# Fitting a nanobody to the strands and loops of a DUF4183 protein

How does a binder grip a surface where small hydrophobic side chains lie among threonines, amides and charges? Covering the hydrophobic groups is usually rewarding, but any polar neighbor that loses its water needs a new partner. That was the problem posed by this site on a DUF4183 domain-containing protein from Paenibacillaceae.

Target sequence: MPIVVPFEASRKFVTTAGQGTGSDASFSIAATSFIDDTGNSAIAFPNRYSYYLLDINGVLQLSSASTVSGNSITIPNGDTLDANIPILVEFIVN

Starting nanobody: QVQLVESGGGMVQPGGSLRLSCAASGFTFSYYIMSWVRRAPGKGPEWVSTIFYNDGFTSYADSVKGRFTISRDNAKNTLYLQMNSLKPEDTALYYCARGVINKGKLLSDHWGQGTQVTVSS

Structure prediction before any mutation:
Amino acid sequence: MPIVVPFEASRKFVTTAGQGTGSDASFSIAATSFIDDTGNSAIAFPNRYSYYLLDINGVLQLSSASTVSGNSITIPNGDTLDANIPILVEFIVN
Amino acid sequence: QVQLVESGGGMVQPGGSLRLSCAASGFTFSYYIMSWVRRAPGKGPEWVSTIFYNDGFTSYADSVKGRFTISRDNAKNTLYLQMNSLKPEDTALYYCARGVINKGKLLSDHWGQGTQVTVSS
């Protein structure tokens, strides 16, 4: 019998801060403003995942720094970031 | 002034390897998605590979998967393409392209002049 390897996958989404809208506590970036890890425009974030990681300009953020729905990620004060700063969201899917 | 300068091309036998480099200047390199695009004789441009900010975020055309590896060194403002198991079909002018995201679409806004790769017996 083949050994069953535990399944864990990563779904990666990238954009820049300038693709967000709103300000202060309401600053958010729609999932459709991201490119997914196949190089295509994203439609939505995964609706099932164990956790996600937010990386802003190469710096991993605490989980309390953002909130994710299937439609967007809200990053309080993200409107103060340089518009070209890269935003990476990585979902860990089991 | 945005500049992208490709190098490392040359002639190689089938099965050989080459490593391409792209030196970037005039912009904050680490902010940008970077791609390799190639143009074979008599053909239009063909996307080869993309790297999204660091080596952990890469994508490849099916025709090069398992043979080519894209990477970058943000401290040196340099993009790389390691090409292994080269085939005659890989003969092309290889361009380094800077990517920008607009409404969830990846667009290329700057290219270099390209470096020629020729794979022949």

All structures and binding outcomes here came from computation, not measurement. Residues are numbered sequentially along each chain, without an antibody numbering scheme.

In the starting model, the binder's CDR1 loop laid Y31 against target N84, I85 and P86. Binder F52, Y53 and F57 from CDR2 gathered around target V14, as did I101 from CDR3, while the CDR3 backbone hydrogen-bonded to target Q19 and S41. Each new design was made from the best one so far, called the parent, and compared with it.

## Design 1: F57M and S59I

With F57M and S59I in CDR2, the modelled interface improved. Methionine kept the phenylalanine's contacts with target K12, V14 and D37 but gave up L88. Serine had only grazed target T38, whereas isoleucine rested against T38 and G39, plausibly covering more of that loop. Binder L106 meanwhile eased away from target I35. Both substitutions were carried forward, their separate contributions unresolved.

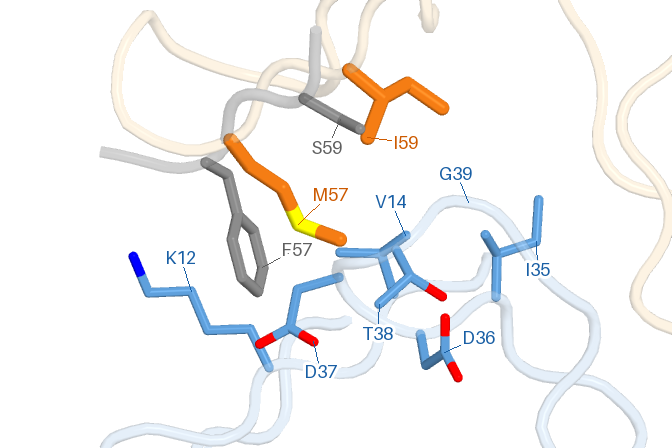
F57M and S59I near target K12, V14, D37, T38 and G39, with old side chains in gray, new ones in orange and target residues in blue. These views use one predicted model apiece and draw its polar contacts as dashes; the description keeps to bonds found in a majority of the models.

## Design 2: M57K

M57K was predicted to diminish binding sharply. Methionine had lain against target K12, V14 and D37, but with lysine the nanobody could not be placed reliably. Although D37 might seem an inviting partner, a positive charge between hydrophobic V14 and like-charged K12 probably cost too much. The parent kept M57.

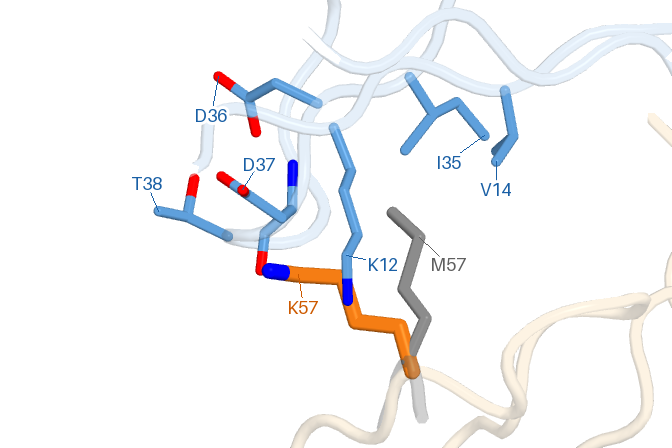
M57K laid onto the parent's pose, beside target K12, V14 and D37.

## Design 3: S30T and Y53F

The design carrying S30T in CDR1 and Y53F in CDR2 ranked better and became the parent. Position 30 just brushed target P86 with either side chain, and the ring at 53 stayed against target V14 and P86. Nearby, the backbone of binder G56 gained a hydrogen bond to target K12.

Tyrosine's starting hydrogen bond to the target T15 backbone was already absent in the previous parent, so its hydroxyl may have been dispensable. Neither substitution was tested alone, however.

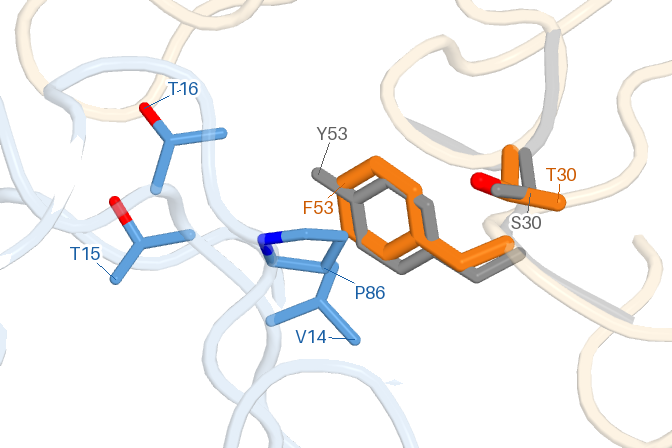
Y53F and S30T with target V14, T15, T16 and P86.

## Design 4: M57F

Restoring the original residue through M57F was computed to be unfavorable. The ring kept target K12, V14 and D37 and regained L88, while binder Y31 added contacts with target N57 and D82. These gains did not explain the result, though flexible methionine may fit this partly polar spot more comfortably than a rigid ring. M57 stayed.

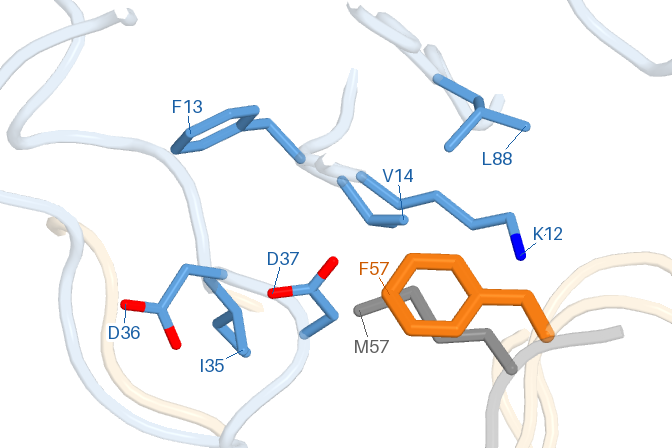
M57F among target K12, V14, D37 and L88.

## Design 5: I59S

Another reversion, I59S, made the modelled interface deteriorate. In this parent, isoleucine made only glancing contact with target D37, T38 and G39. Serine skimmed just T38 and G39, and the bond from binder G56 to target K12 disappeared. The larger side chain, which was retained, may help seat CDR2 even through light contact.

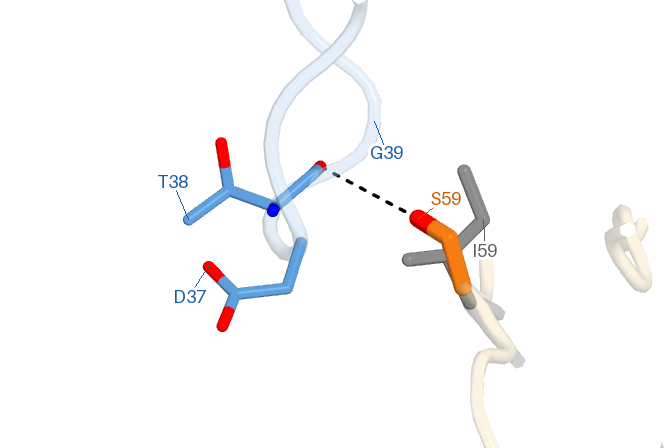
I59S beside target D37, T38 and G39.

## Design 6: F53W and M57F

Combining F53W with M57F left the nanobody less likely to bind, by the model. Tryptophan still met target V14 and P86, and F57 again reached target L88. Elsewhere, binder Y31 lost target P86, binder F52 lost target I35, and the G56 hydrogen bond vanished. The added aromatic bulk may have nudged these neighbors out of place, and neither substitution was kept.

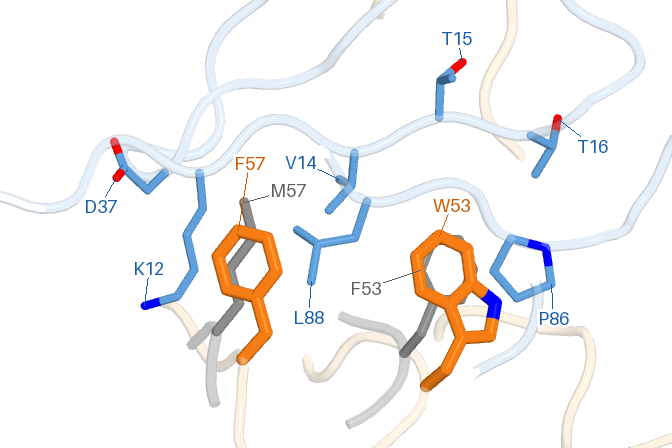
M57F and F53W with target K12, V14, D37, P86 and L88.

## Design 7: I33P

I33P, in CDR1, was predicted to boost binding and joined the parent. Neither isoleucine nor proline made lasting contact with the target, so the contacts offered no explanation. Proline restricts backbone rotation, and one possibility is that it steadied the loop carrying binder Y31.

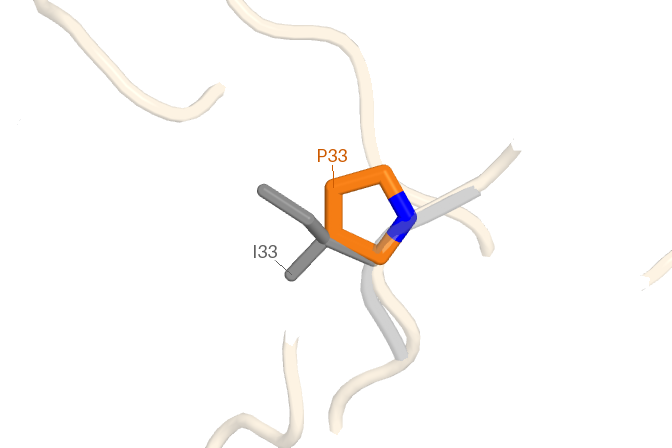
I33P, with no target residue close enough to be drawn.

## Design 8: Y32T and G104D

Y32T in CDR1 together with G104D in CDR3 ranked far worse and was dropped. The model found no convincing arrangement for the complex. In the parent, binder Y32 only grazed target N84, but the G104 backbone hydrogen-bonded to the target S33 backbone and to S41. Such a close approach may leave little room for aspartate, although losing the tyrosine could also have mattered.

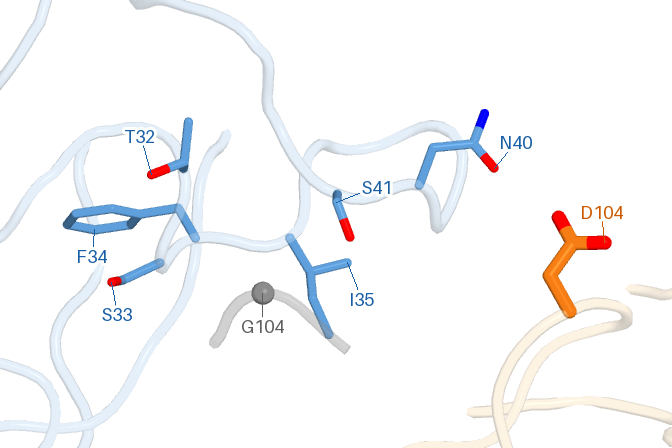
G104D laid onto the parent's pose, near target T32, S33, F34 and S41.

## Design 9: G56D and M57K

The modelled interface deteriorated badly with G56D and M57K. The parent's G56 backbone had bonded to target K12, and M57 had rested on target V14, D36 and D37. The variant adopted a different pose, in which neither new residue held a steady contact. Lysine alone had already been very unfavorable, so the aspartate's share was unclear. Both were discarded.

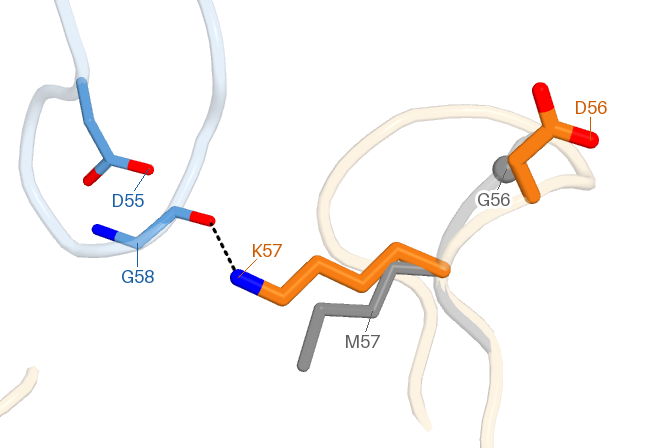
M57K and G56D with the old binder laid onto the new pose, near target D55 and G58.

## Design 10: K103R and L106Y

The CDR3 pair K103R and L106Y was computed to be unfavorable, leaving the parent unchanged. Arginine preserved the hydrogen bond to target Q19, which came from the binder's backbone. Tyrosine, like leucine before it, hardly reached target I35. The larger side chains thus gained nothing visible, but the contacts did not reveal why they did harm.

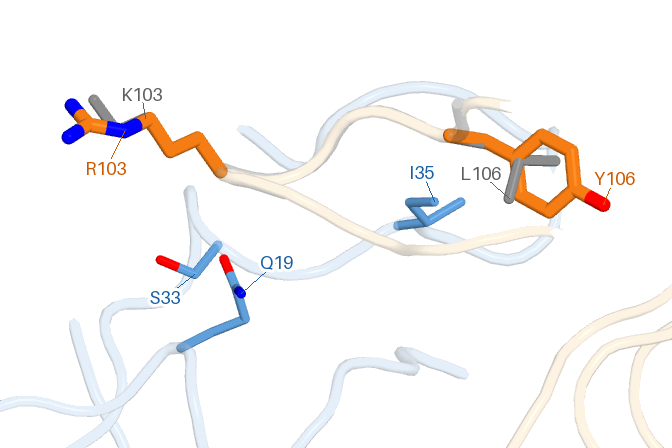
K103R and L106Y with target Q19, S33 and I35.

## Design 11: F52I and G104I

With F52I and G104I, the nanobody was far less likely to bind, by the model, and had no dependable pose. F52I removed a CDR2 ring that spanned target V14 and I35. G104I put a branched side chain where the backbone had met target S33 and S41. Lost packing, new crowding or both could have been responsible, and neither change was kept.

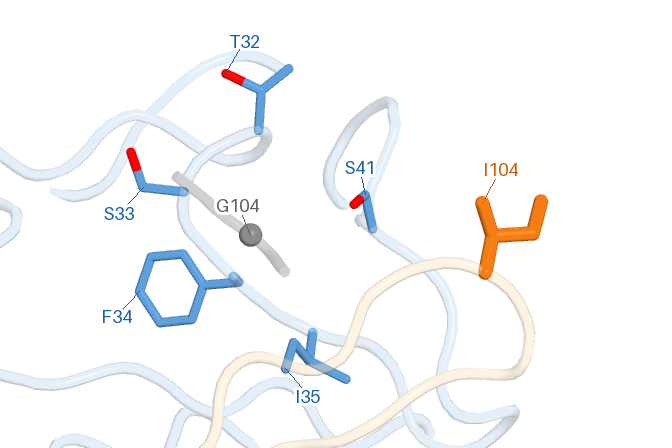
G104I laid onto the parent's pose, beside target S33, F34, I35 and S41.

## Design 12: Y31M and G104F

Y31M plus G104F was predicted to diminish binding greatly and was set aside. No reliable complex emerged. Methionine replaced the flat ring that had covered target N84, I85 and P86, while phenylalanine added bulk next to target S33 and S41. Crowding at binder position 104 was again a suspect, though it could not be separated from the CDR1 change.

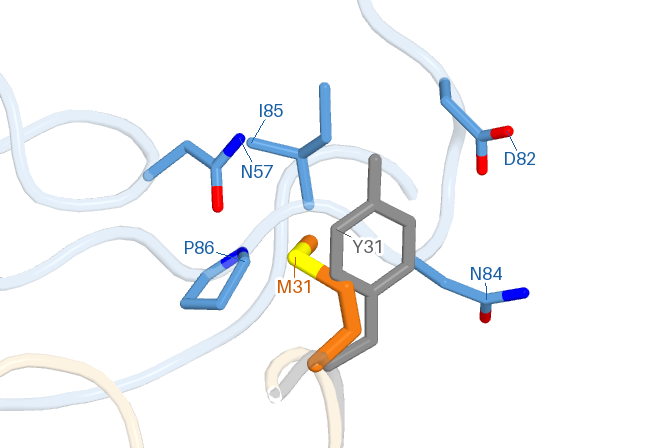
Y31M laid onto the parent's pose, near target N84, I85 and P86.

## Design 13: F53W

On its own, F53W ranked worse. Tryptophan extended the contacts from target V14 and P86 to T15 and T16, and binder Y32 gained a hydrogen bond to target N84. However, binder I59 lost its packing against target T38. The larger ring may have shifted the nanobody toward one side of the site at the other's expense. F53 remained.

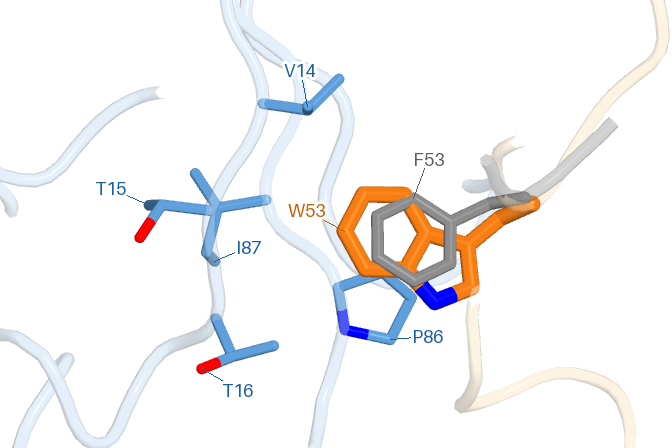
F53W against target V14, T15, T16 and P86.

## Design 14: K103P

K103P was computed to be strongly unfavorable and was not kept. Proline still touched target Q19, but the backbone hydrogen bond made by lysine was gone. Proline has no backbone NH to donate and also constrains loop shape, either of which could explain the damage at this point in CDR3.

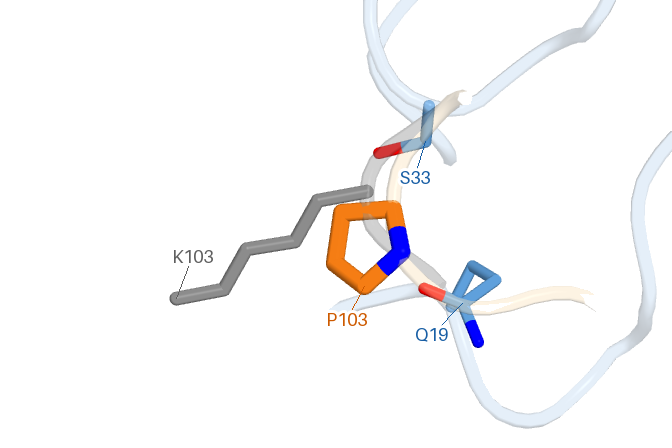
K103P beside target Q19 and S33.

## Design 15: I101V and N102D

When I101V and N102D were introduced into CDR3, the modelled interface deteriorated. Valine kept target T15 and I35 and the backbone bond to Q19 but, being one carbon smaller, no longer reached V14. Position 102 stayed at the fringe of target Q19. Either the thinner packing or the new charge may have been costly, and the parent stood.

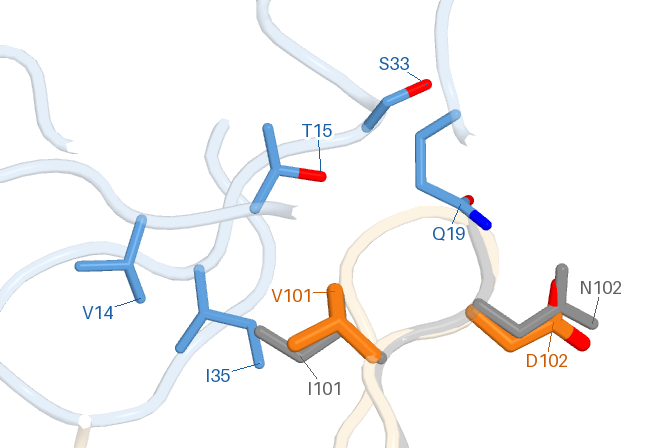
I101V and N102D with target V14, T15, Q19 and I35.

## Design 16: I59S and I101S

The double substitution I59S and I101S ranked far worse, and the model could not settle on a pose. Binder I59 had covered target T38 and G39, while I101 had nestled among target V14, T15 and I35. I59S alone had been less damaging in an earlier parent, which suggested an added penalty for stripping the hydrophobic side chain from 101. Both isoleucines stayed.

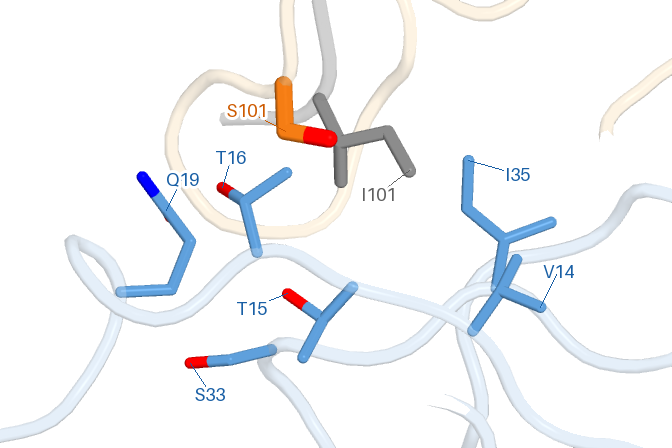
I101S laid onto the parent's pose, among target V14, T15, Q19 and I35.

## Design 17: F53R and I101T

F53R with I101T made binding much less likely, by the model, and was rejected. The complex could not be placed with any certainty. The parent's F53 had covered target V14 and P86, and I101 had bridged target V14 and I35. A charge and a hydroxyl probably suited this hydrophobic patch poorly, although their individual effects were unknown.

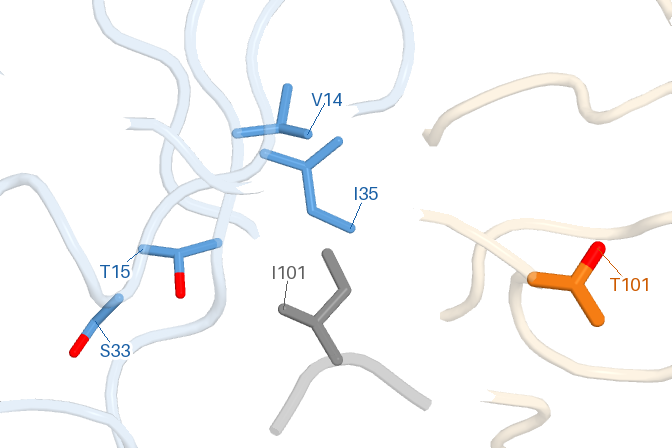
I101T laid onto the parent's pose, near target V14, T15 and I35.

## Design 18: I59V

I59V left the ranking essentially unchanged. Valine lay against target T38 and G39 just as isoleucine had. Taken with the serine result, this suggested that a modest branched hydrophobic side chain was enough for this loop. With no clear gain, the parent kept I59.

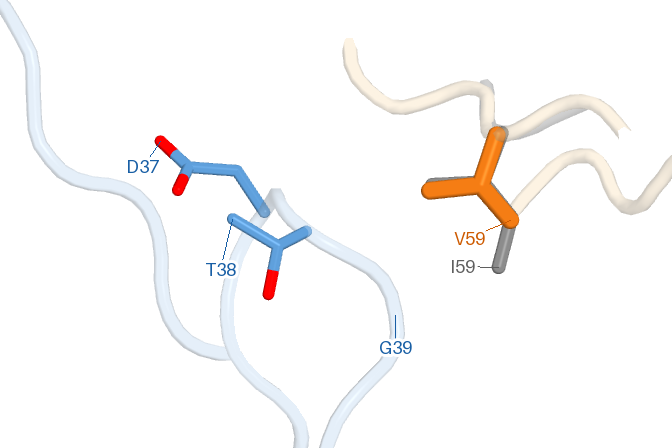
I59V beside target D37, T38 and G39.

## Design 19: G104S and L106I

G104S and L106I were predicted to diminish binding and were not adopted. Serine kept the backbone bond to target S41, added hydrogen bonds to S41 and the target T32 backbone, and pressed against S33, F34 and S41. Binder I106 also met target I35 more fully than leucine had. However, glycine's backbone-to-backbone bond with target S33 was lost. That close pairing may have been worth more than the new contacts, though L106I could have contributed to the decline.

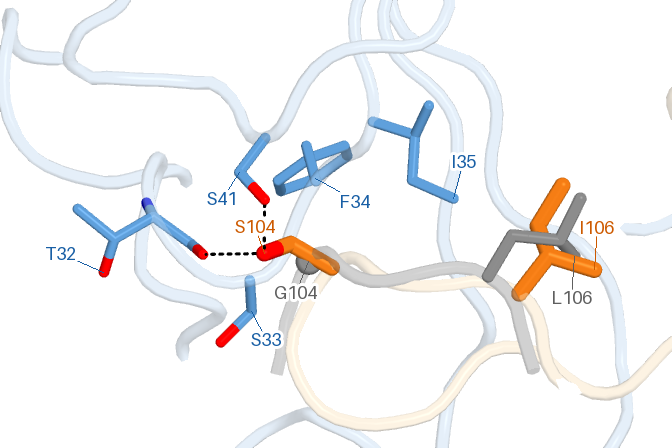
G104S and L106I with target T32, S33, F34, I35 and S41.

## The resulting nanobody: S30T, I33P, Y53F, F57M and S59I

Design 7 was the best overall. It ranked far better than the starting nanobody, and its interface was predicted with confidence.

Final sequence: QVQLVESGGGMVQPGGSLRLSCAASGFTFTYYPMSWVRRAPGKGPEWVSTIFFNDGMTIYADSVKGRFTISRDNAKNTLYLQMNSLKPEDTALYYCARGVINKGKLLSDHWGQGTQVTVSS

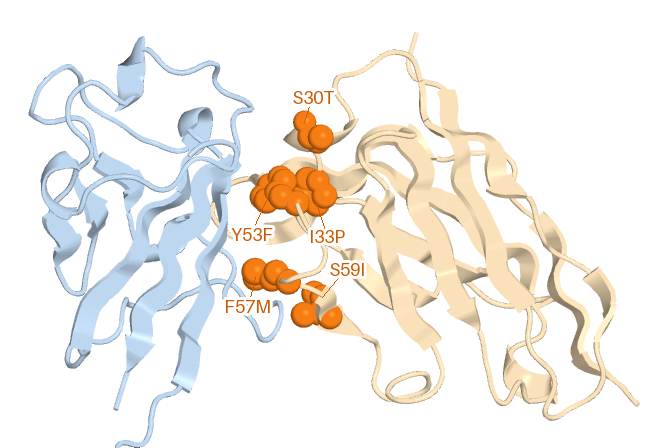
The whole final complex, with the target in pale blue, the binder in pale orange and side chains that differ from the start as orange spheres.

## What this target wants from a binder

The predictions favor well-fitted hydrophobic cover over target V14, I35 and P86, supplied by binder F52, F53 and I101, with Y31 lying along target N84 to P86. At binder position 57 they prefer flexible, uncharged methionine, and at 59 either isoleucine or valine against target T38 and G39. Proline at binder position 33 is favored too, apparently for an indirect reason.

The polar surroundings are met mainly by the binder's backbone: G56 bonds to target K12, I101 and K103 to target Q19, and G104 to target S33 and S41. Glycine looks safest at 104, since every design that replaced it ranked lower, although each carried another substitution as well.

The predictions argue against lysine or phenylalanine at binder position 57, tryptophan at 53, serine at 59 and proline at 103. On the weaker evidence of paired substitutions, they also discourage small or polar residues at 101. Several designs gained contacts and still ranked worse, so the modelled preference is for side chains that cover the hydrophobic patch while leaving the surrounding backbone hydrogen bonds intact.